User: The target is the MobA-like NTP transferase domain-containing protein from Paracoccaceae.

Target sequence: MTIPILILAAGASNRMNGRDKLLMDVDGRTLLRHVVHRAVATGGPVLVTLPDGDIKRRDALSGLDVRIIPVMNADQGMAASMRAGLEIIPTKNAGVLVALADMPDVSTEDYTCLINAFQADPYANIHRAASTDGTAGNPVLLPMWALNDPEIFQGDAGARHLLRQHADRVRLVPLPDNHAITDLDTSEDWAAWRARP

Starting minibinder sequence: MSAFEEFRAALERLIDQVERALAGEDGPAAREAMERLYRRVPEEPDVSDELSRASNRAMDLILKKDNERLRGALRRLREAVRREEPRQ

The predicted pose of the binder on its target:
């Protein structure tokens, strides 16, 4: 049973001094390439949503074994990105691992850990990454039943309403340290992240 | 009976269990039977998109406790099971 990874990278370009944060450097790669490369290394299918016409983000993924999904209405929030990805993913998959493009610490092993946990808890429950201390975060593995009603993905809420509605079906999967909750959204986040040893 | 015929028969029995549990107002039993069906479908190779969508919808509706729409979804699921054909 194959579990595709859907990476959401169609969010509005957040300017940091006029630059797209997903194209800023992380250890010699763009943040986007760094995140997607680790997902590709799992060996399973990887799909990436991008804003329609974003040549620079597309070029950052050049040579990687990914399927790029252009999102025509990306300015309408994360829900538009989710729906565009889900329209492409076959319903006979058992689930979809949804990941965010601005989380640099999620490793190939972390993706594999979530997929393995889902497969061991035979396909019916939501598996959500958590920090070592139990703070729920990302990525989130959604079983296909959870994706049947695309209206649940509205605005910038992503999967939040779904996770709240089905809290009794959520299983937390601990990842090392703060991998599940570290994102790079502001200049302060980047400064703090780069200052780490 | 072929492995495929056993698969279809197993799904039909599980649909019967869901319907009987709903008729008896045993929500937990209905959810348990529906969950068994939902877990069984992806274990079968090359299932149709129709069967997969029908299973996903019925599972969604039983978890929402939407019994009115669930009745129609179970009818469609049974039809999808009956239309399922073996891979050749």
């Amino acid at each position: 049973m194959t579990i595709p990874i859907l990476i959401l990278a169609a969010g509005a370009s957040n300017r940091m001094n006029g630059r797209d944060k997903l194209l800023m450097d992380v250890d010699g790669r763009t943040l986007l390439r760094h995140v997607v490369h680790r997902a590709v290394a799992t060996g399973g299918p990887v799909l990436v949503t991008l804003p329609d016409g974003d040549i620079k983000r597309r070029d950052a993924l050049s040579g990687l074994d990914v399927r790029i999904i252009p999102v025509m209405n990306a300015d309408q929030g994360m829900a538009a990105s989710m729906r565009a990805g889900l329209e492409i993913i076959p319903t006979k998959n058992a689930g979809v691992l949804v990941a965010l493009a601005d989380m640099p610490d999620v490793s190939t092993e972390d993706y594999t850990c979530l997929i393995n946990a889902f497969q061991a808890d035979p396909y019916a429950n939501i598996h959500r990454a958590a920090s070592t201390d139990g703070t729920a975060g990302n990525p989130v593995l959604l079983p296909m039943w959870a994706l049947n009603d695309p209206e649940i993905f509205q605005g910038d809420a992503g999967a939040r309403h779904l996770l709240r509605q089905h809290a009794d079906r959520v299983r937390l999967v601990p990842l090392p340290d703060n991998h599940a909750i570290t994102d790079l959204d502001t200049s302060e986040d980047w400064a703090a992240w780069r200052a780490r040893p | 009976m072929s492995a495929f015929e056993e698969f279809r028969a197993a799904l039909e029995r599980l649909i019967d269990q869901v319907e009987r549990a709903l008729a008896g107002e045993d929500g937990p039993a209905a959810r348990e039977a529906m969950e068994r069906l939902y877990r069984r479908v992806p274990e079968e190779p090359d299932v149709s998109d129709e069967l997969s969508r029908a299973s996903n919808r019925a599972m969604d509706l039983i978890l929402k406790k939407d019994n009115e729409r669930l009745r129609g979804a179970l009818r469609r699921l049974r039809e999808a099971v009956r239309r399922e054909e073996p891979r050749q």

Advisor: All the structures and effects on binding discussed here are predicted by computation, not measured.

User: The first mutant carries R36K and E43R in the binder's helix 2. What happens?

Advisor: Neither original residue keeps a steady contact with the target. Even so, predicted affinity falls sharply against the parent, here the starting design, and the mutant has no reliable bound pose. The contacts do not explain this, and the two substitutions cannot be judged separately.

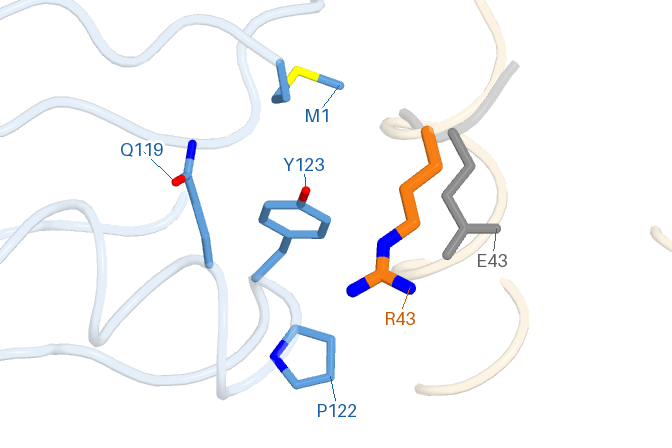
E43R is overlaid on the parent's pose near target M1, P122 and Y123, with the old side chain gray, the new one orange and target residues blue. These views use one predicted model apiece and draw its polar contacts as dashes; some don't hold up in repeat predictions, and the text doesn't count them.

User: What if E43R is paired with M34L instead?

Advisor: Binder M34, also in helix 2, lacks a lasting target contact, just as E43 does. This mutant is a far poorer predicted binder and cannot be placed on the target with confidence. Suspicion falls on the shared E43R, though neither pair isolates it.

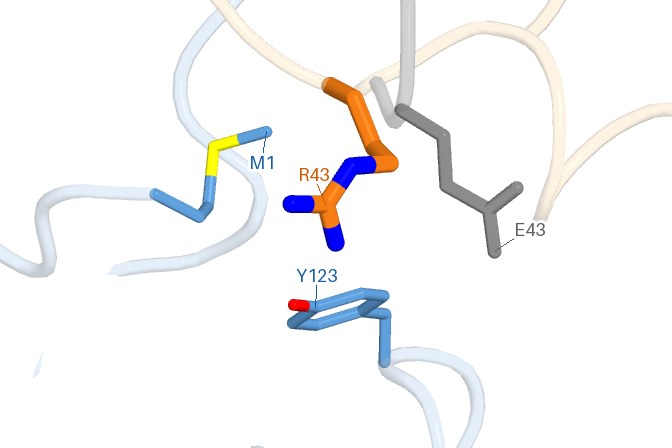
E43R is overlaid on the parent's pose beside target M1 and Y123.

User: How does E35R fare?

Advisor: In helix 2, binder E35 rests against target A124 and forms a salt bridge with target R169. The substitution is predicted to impair binding severely, leaving no dependable pose. Reversing the charge probably turns the attraction to R169 into repulsion between two arginines.

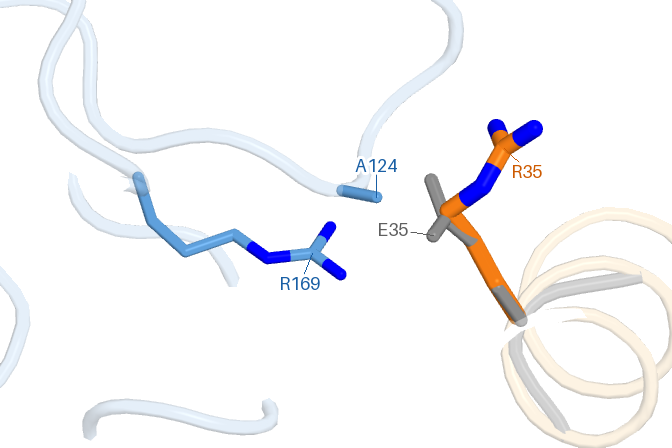
E35R is superimposed on the parent's pose with target A124 and R169.

User: What about Y38W, a turn further along that helix?

Advisor: Binder Y38 lies against target Y123, A124 and W145, and hydrogen bonds to the backbone of target M144 and W145. Predicted affinity decreases greatly with tryptophan, and no convincing complex emerges. Although still aromatic, tryptophan is bulkier and lacks the hydroxyl, so it may be unable to combine packing and hydrogen bonding as tyrosine does.

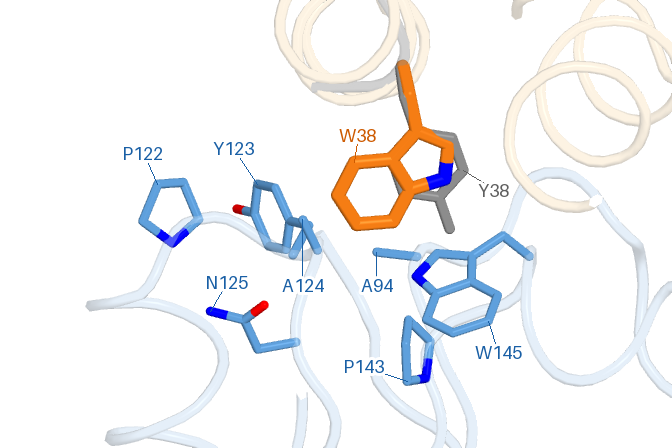
Y38W is laid onto the parent's pose among target Y123, A124 and W145.

User: And Y38W together with R57Y?

Advisor: Binder R57, in helix 3, only grazes target N148, while Y38 has the packing and backbone bonds just described. The pair underperforms badly in silico, again without a trustworthy pose. R57Y evidently does not rescue Y38W, and the starting design remains the parent.

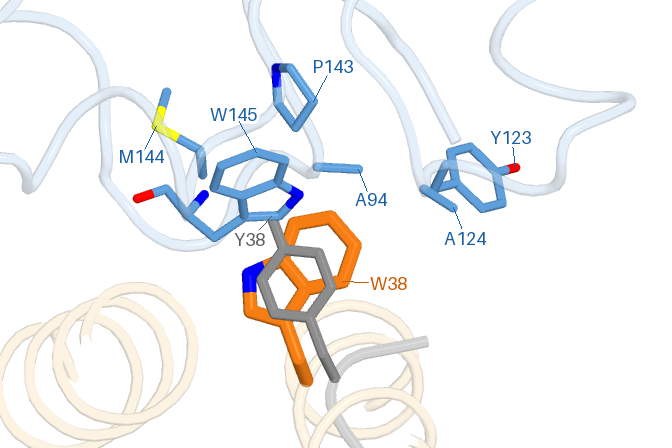
Y38W is shown with target Y123, A124, M144 and W145.

User: What does P42V do?

Advisor: Binder P42 sits in helix 2, touching target M1 and Y123. Predicted affinity rises substantially, and this mutant becomes the parent. V42 nestles against target A94 and Y123, and binder R39 and E43 now reach Y123 too, although Y38 loses its contact with target A124 and its bond to the M144 backbone. Valine plausibly suits this nonpolar patch while restoring the backbone NH that proline cannot offer a helix.

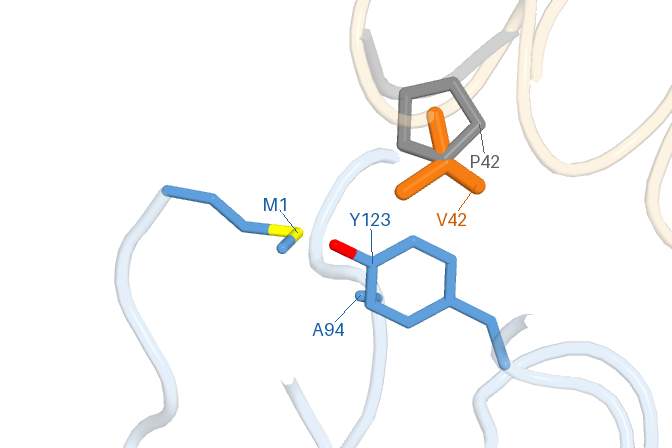
P42V is shown beside target M1, A94 and Y123.

User: On that parent, what comes of R39H with S52A?

Advisor: Binder R39, in helix 2, hydrogen bonds to the backbone of target D121 and leans on Y123. Binder S52, in helix 3, hydrogen bonds to target T91 and K92 and also rests against K92. Predicted affinity is essentially unchanged, so the parent stays. H39 contacts target P122 and Y123, and A52 still meets K92. The lost hydrogen bonds may be worth little, or the new packing may offset them.

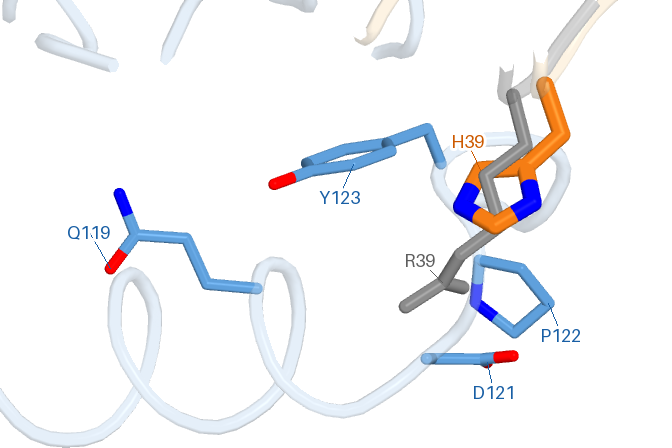
R39H is shown with target D121, P122 and Y123.

User: What does E43R do by itself?

Advisor: In this parent, binder E43 touches target Y123. Arginine makes it a much poorer predicted binder, with no well-defined pose. This substitution is therefore damaging alone, which fits both earlier pairs containing it. The charge reversal may be responsible, but the contacts do not show how.

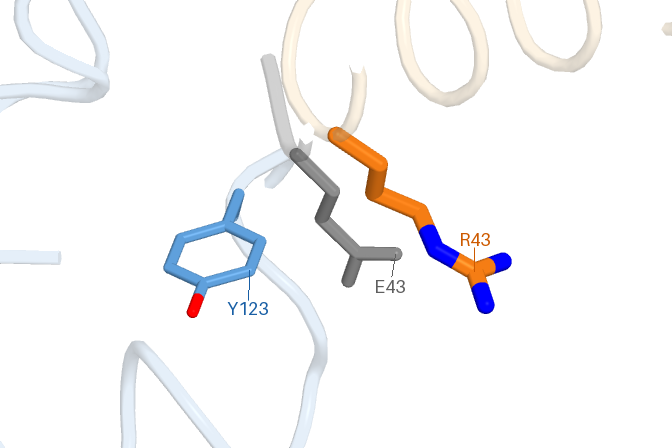
E43R is shown next to target Y123.

User: How about Y38M and K64Q?

Advisor: Binder Y38 contacts target Y123 and W145 and bonds to the W145 backbone, whereas K64, in helix 3, merely brushes target D149 and Q165. Predicted affinity falls steeply, and the binder's placement becomes uncertain. Methionine has neither ring nor hydroxyl, a plausible cause, but K64Q could contribute.

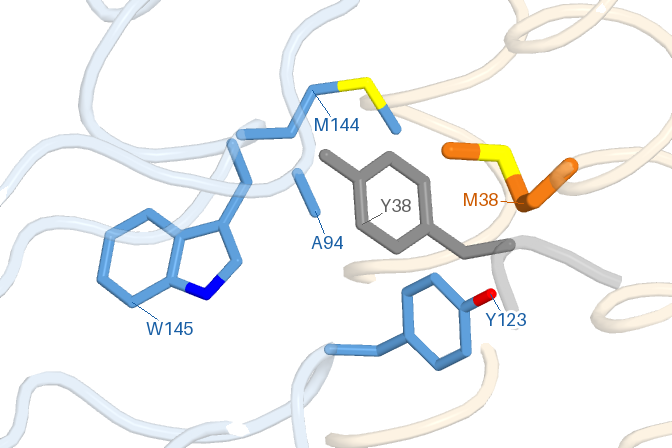
Y38M is shown among target A94, Y123, M144 and W145.

User: What happens when R39H is combined with L63R?

Advisor: Binder L63, in helix 3, sits against target W145 and R169, while R39 engages target D121 and Y123. The combination is predicted to impair binding heavily and yields no credible pose. Since R39H is tolerated alongside S52A, L63R is the likelier cause, perhaps because it brings a positive charge close to target R169.

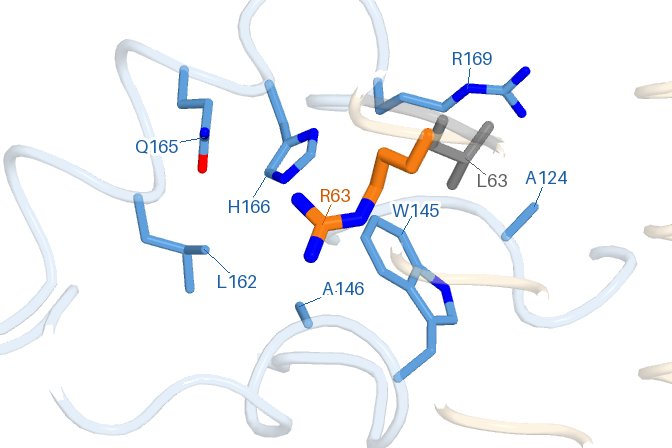
L63R is overlaid on the parent's pose near target W145, Q165, H166 and R169.

User: And Y38W with R39G?

Advisor: These binder neighbors both touch target Y123, with Y38 bonding to the target backbone at W145 and R39 at D121. The mutant underperforms the parent in silico. W38 fits against target Y123, A124 and W145 but makes no backbone hydrogen bond, and G39 holds no steady contact. That supports the idea that tryptophan replaces only tyrosine's packing, although losing the arginine may matter too.

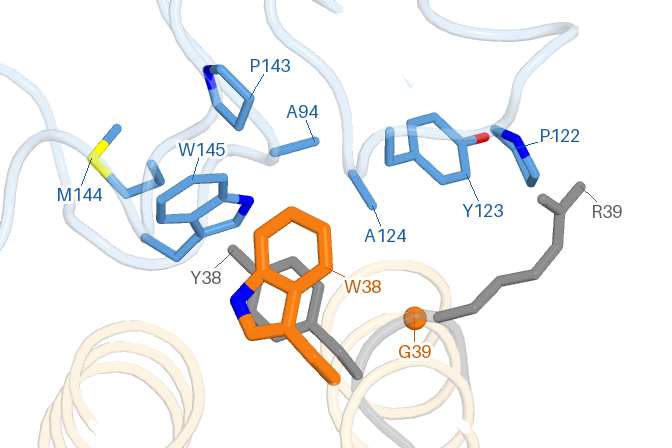
Y38W and R39G are shown with target P122, Y123, A124 and W145.

User: What about E35D with L63F?

Advisor: Binder E35 touches target A124 and pairs with R169, and binder L63 contacts target W145 and R169. Predicted affinity decreases. D35 retains the salt bridge but no longer reaches A124, while F63 keeps leucine's partners. Binder D60 also ends up near the like-charged target D149. The shorter acid or the larger ring may shift the fit, and this pair cannot distinguish them.

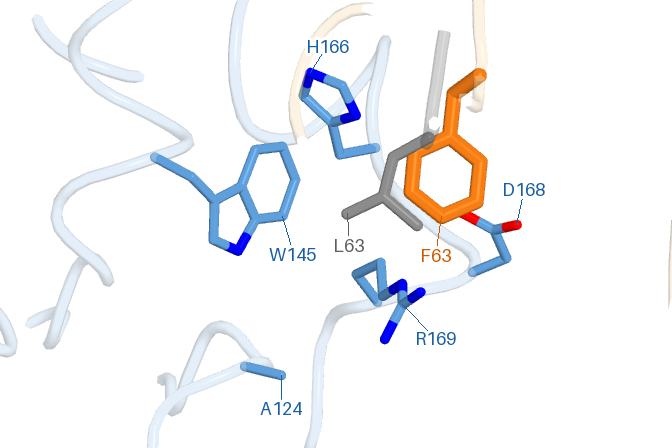
L63F is shown near target W145, H166 and R169.

User: How does V42L compare with the parent?

Advisor: Binder V42 lies against target A94 and Y123. With leucine, predicted affinity holds about level, and valine is retained. L42 meets the same two residues, suggesting that this patch accepts either branched nonpolar side chain without rewarding the extra carbon.

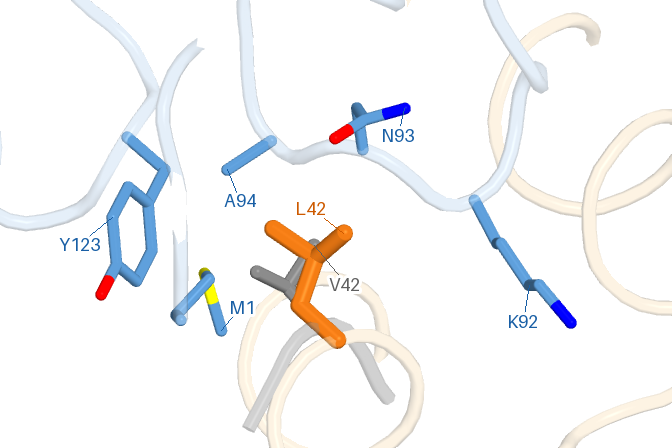
V42L is shown with target M1, A94 and Y123.

User: What is the effect of D46E?

Advisor: Binder D46 lies in the loop between helices 2 and 3, in marginal contact with target K92. The mutant performs much like the parent in silico and is not kept. E46 finds no stable partner, so the longer acid apparently gains nothing from the nearby lysine.

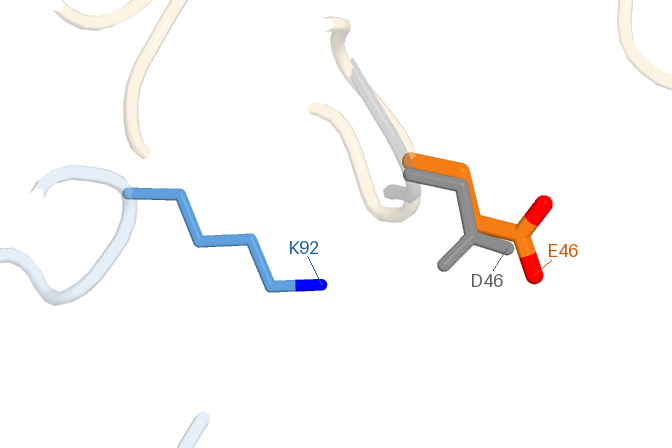
D46E is shown near target K92.

User: And D46L?

Advisor: This removes the charge from the same loop residue, which only skims target K92. Predicted binding again stays about the same, and the parent stands. L46 makes no persistent contact either, so this position probably contributes little to the interface.

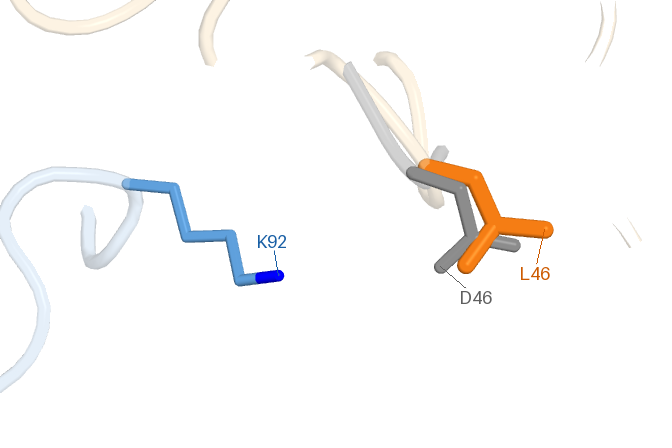
D46L is shown with target K92.

User: What follows from V47I and D60W?

Advisor: Binder V47, in the loop, scarcely reaches target K92, and D60, in helix 3, rests on target N148. This mutant is a far better predicted binder, and both substitutions pass into the new parent. I47 still only grazes K92, whereas W60 spreads across target W145, N148, D149 and P150. Binder R39 also gains a salt bridge with target D121. The broad ring, and the removal of an acid near D149, offer a likely explanation, but neither substitution is tested alone.

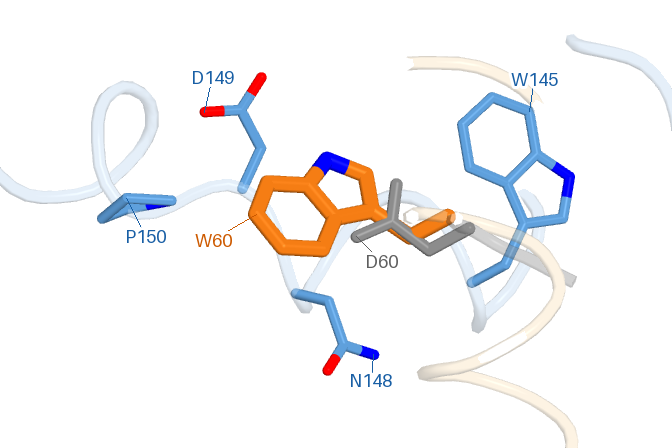
D60W is shown with target W145, N148, D149 and P150.

User: How do R39G and N56M fare on this parent?

Advisor: Binder R39 now has that salt bridge, bonds to the backbone of target D121 and P122, and contacts P122 and A124. Binder N56, in helix 3, lies against target M144 and W145 and bonds to the W145 backbone. Predicted affinity falls a long way. G39 only brushes target P122 and Y123, while M56 touches target T91, M144 and W145 without the hydrogen bond. Lost polar contacts at either position could be responsible.

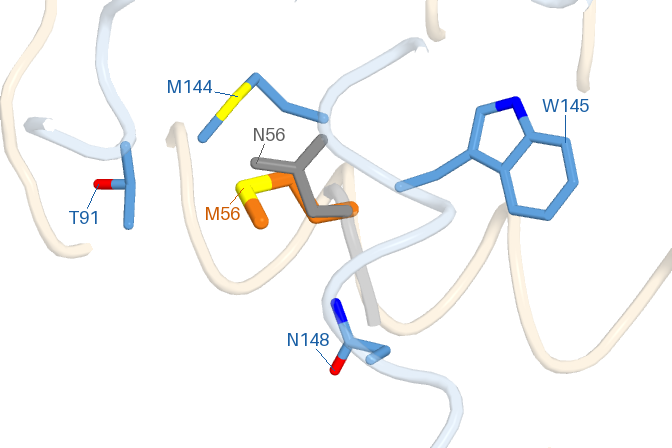
N56M is shown among target T91, M144, W145 and N148.

User: What about N56L alone?

Advisor: Leucine is close in size to binder N56, which contacts target M144 and hydrogen bonds to the W145 backbone. The substitution is predicted to impair binding greatly. L56 sits against target T91, M144 and W145, but that bond is gone, as is the one from binder Y38 to the same target residue. Nonpolar packing seemingly cannot replace a polar partner for this stretch of backbone, which also fits the mutant containing N56M.

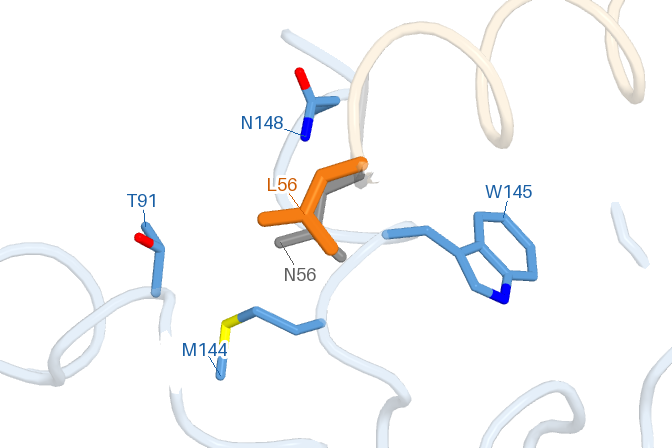
N56L is shown among target T91, M144, W145 and N148.

User: Which design comes out best overall?

Advisor: The one carrying P42V, V47I and D60W. Its predicted affinity is far above that of the starting design, and its interface is modelled with confidence.

Final sequence: MSAFEEFRAALERLIDQVERALAGEDGPAAREAMERLYRRVVEEPDISDELSRASNRAMWLILKKDNERLRGALRRLREAVRREEPRQ

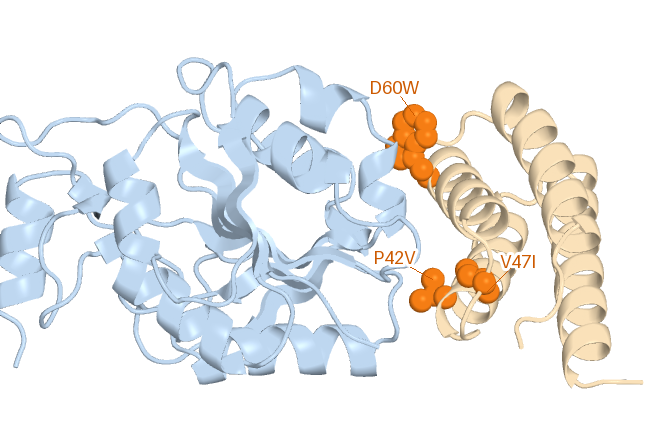
The whole final complex is shown with the target pale blue, the binder pale orange and the side chains from P42V, V47I and D60W as orange spheres.

User: What does this target want from a binder?

Advisor: The predictions favor surrounding target W145 with side chains while hydrogen bonding to its backbone. Binder Y38 and N56 supply those bonds, and M59, W60 and L63 add nonpolar packing. Tryptophan at 60 also extends to target P150, though its benefit is seen only together with V47I.

Along helix 2, they favor glutamate at 35 to pair with target R169, and valine or leucine at 42 against target A94 and Y123. Arginine at 39 engages target D121 and P122, although histidine there, with alanine at 52, is tolerated in an earlier parent. Loop position 46 accepts either an acid or leucine.

The predictions argue against arginine at binder positions 35 and 43, proline at 42, tryptophan at 38 and leucine at 56. Methionine at 38 or 56, glycine at 39 and arginine at 63 also look unfavorable, but only from paired substitutions. Where a binder side chain hydrogen bonds to the backbone of target W145, the predictions favor keeping that bond over adding hydrophobic surface.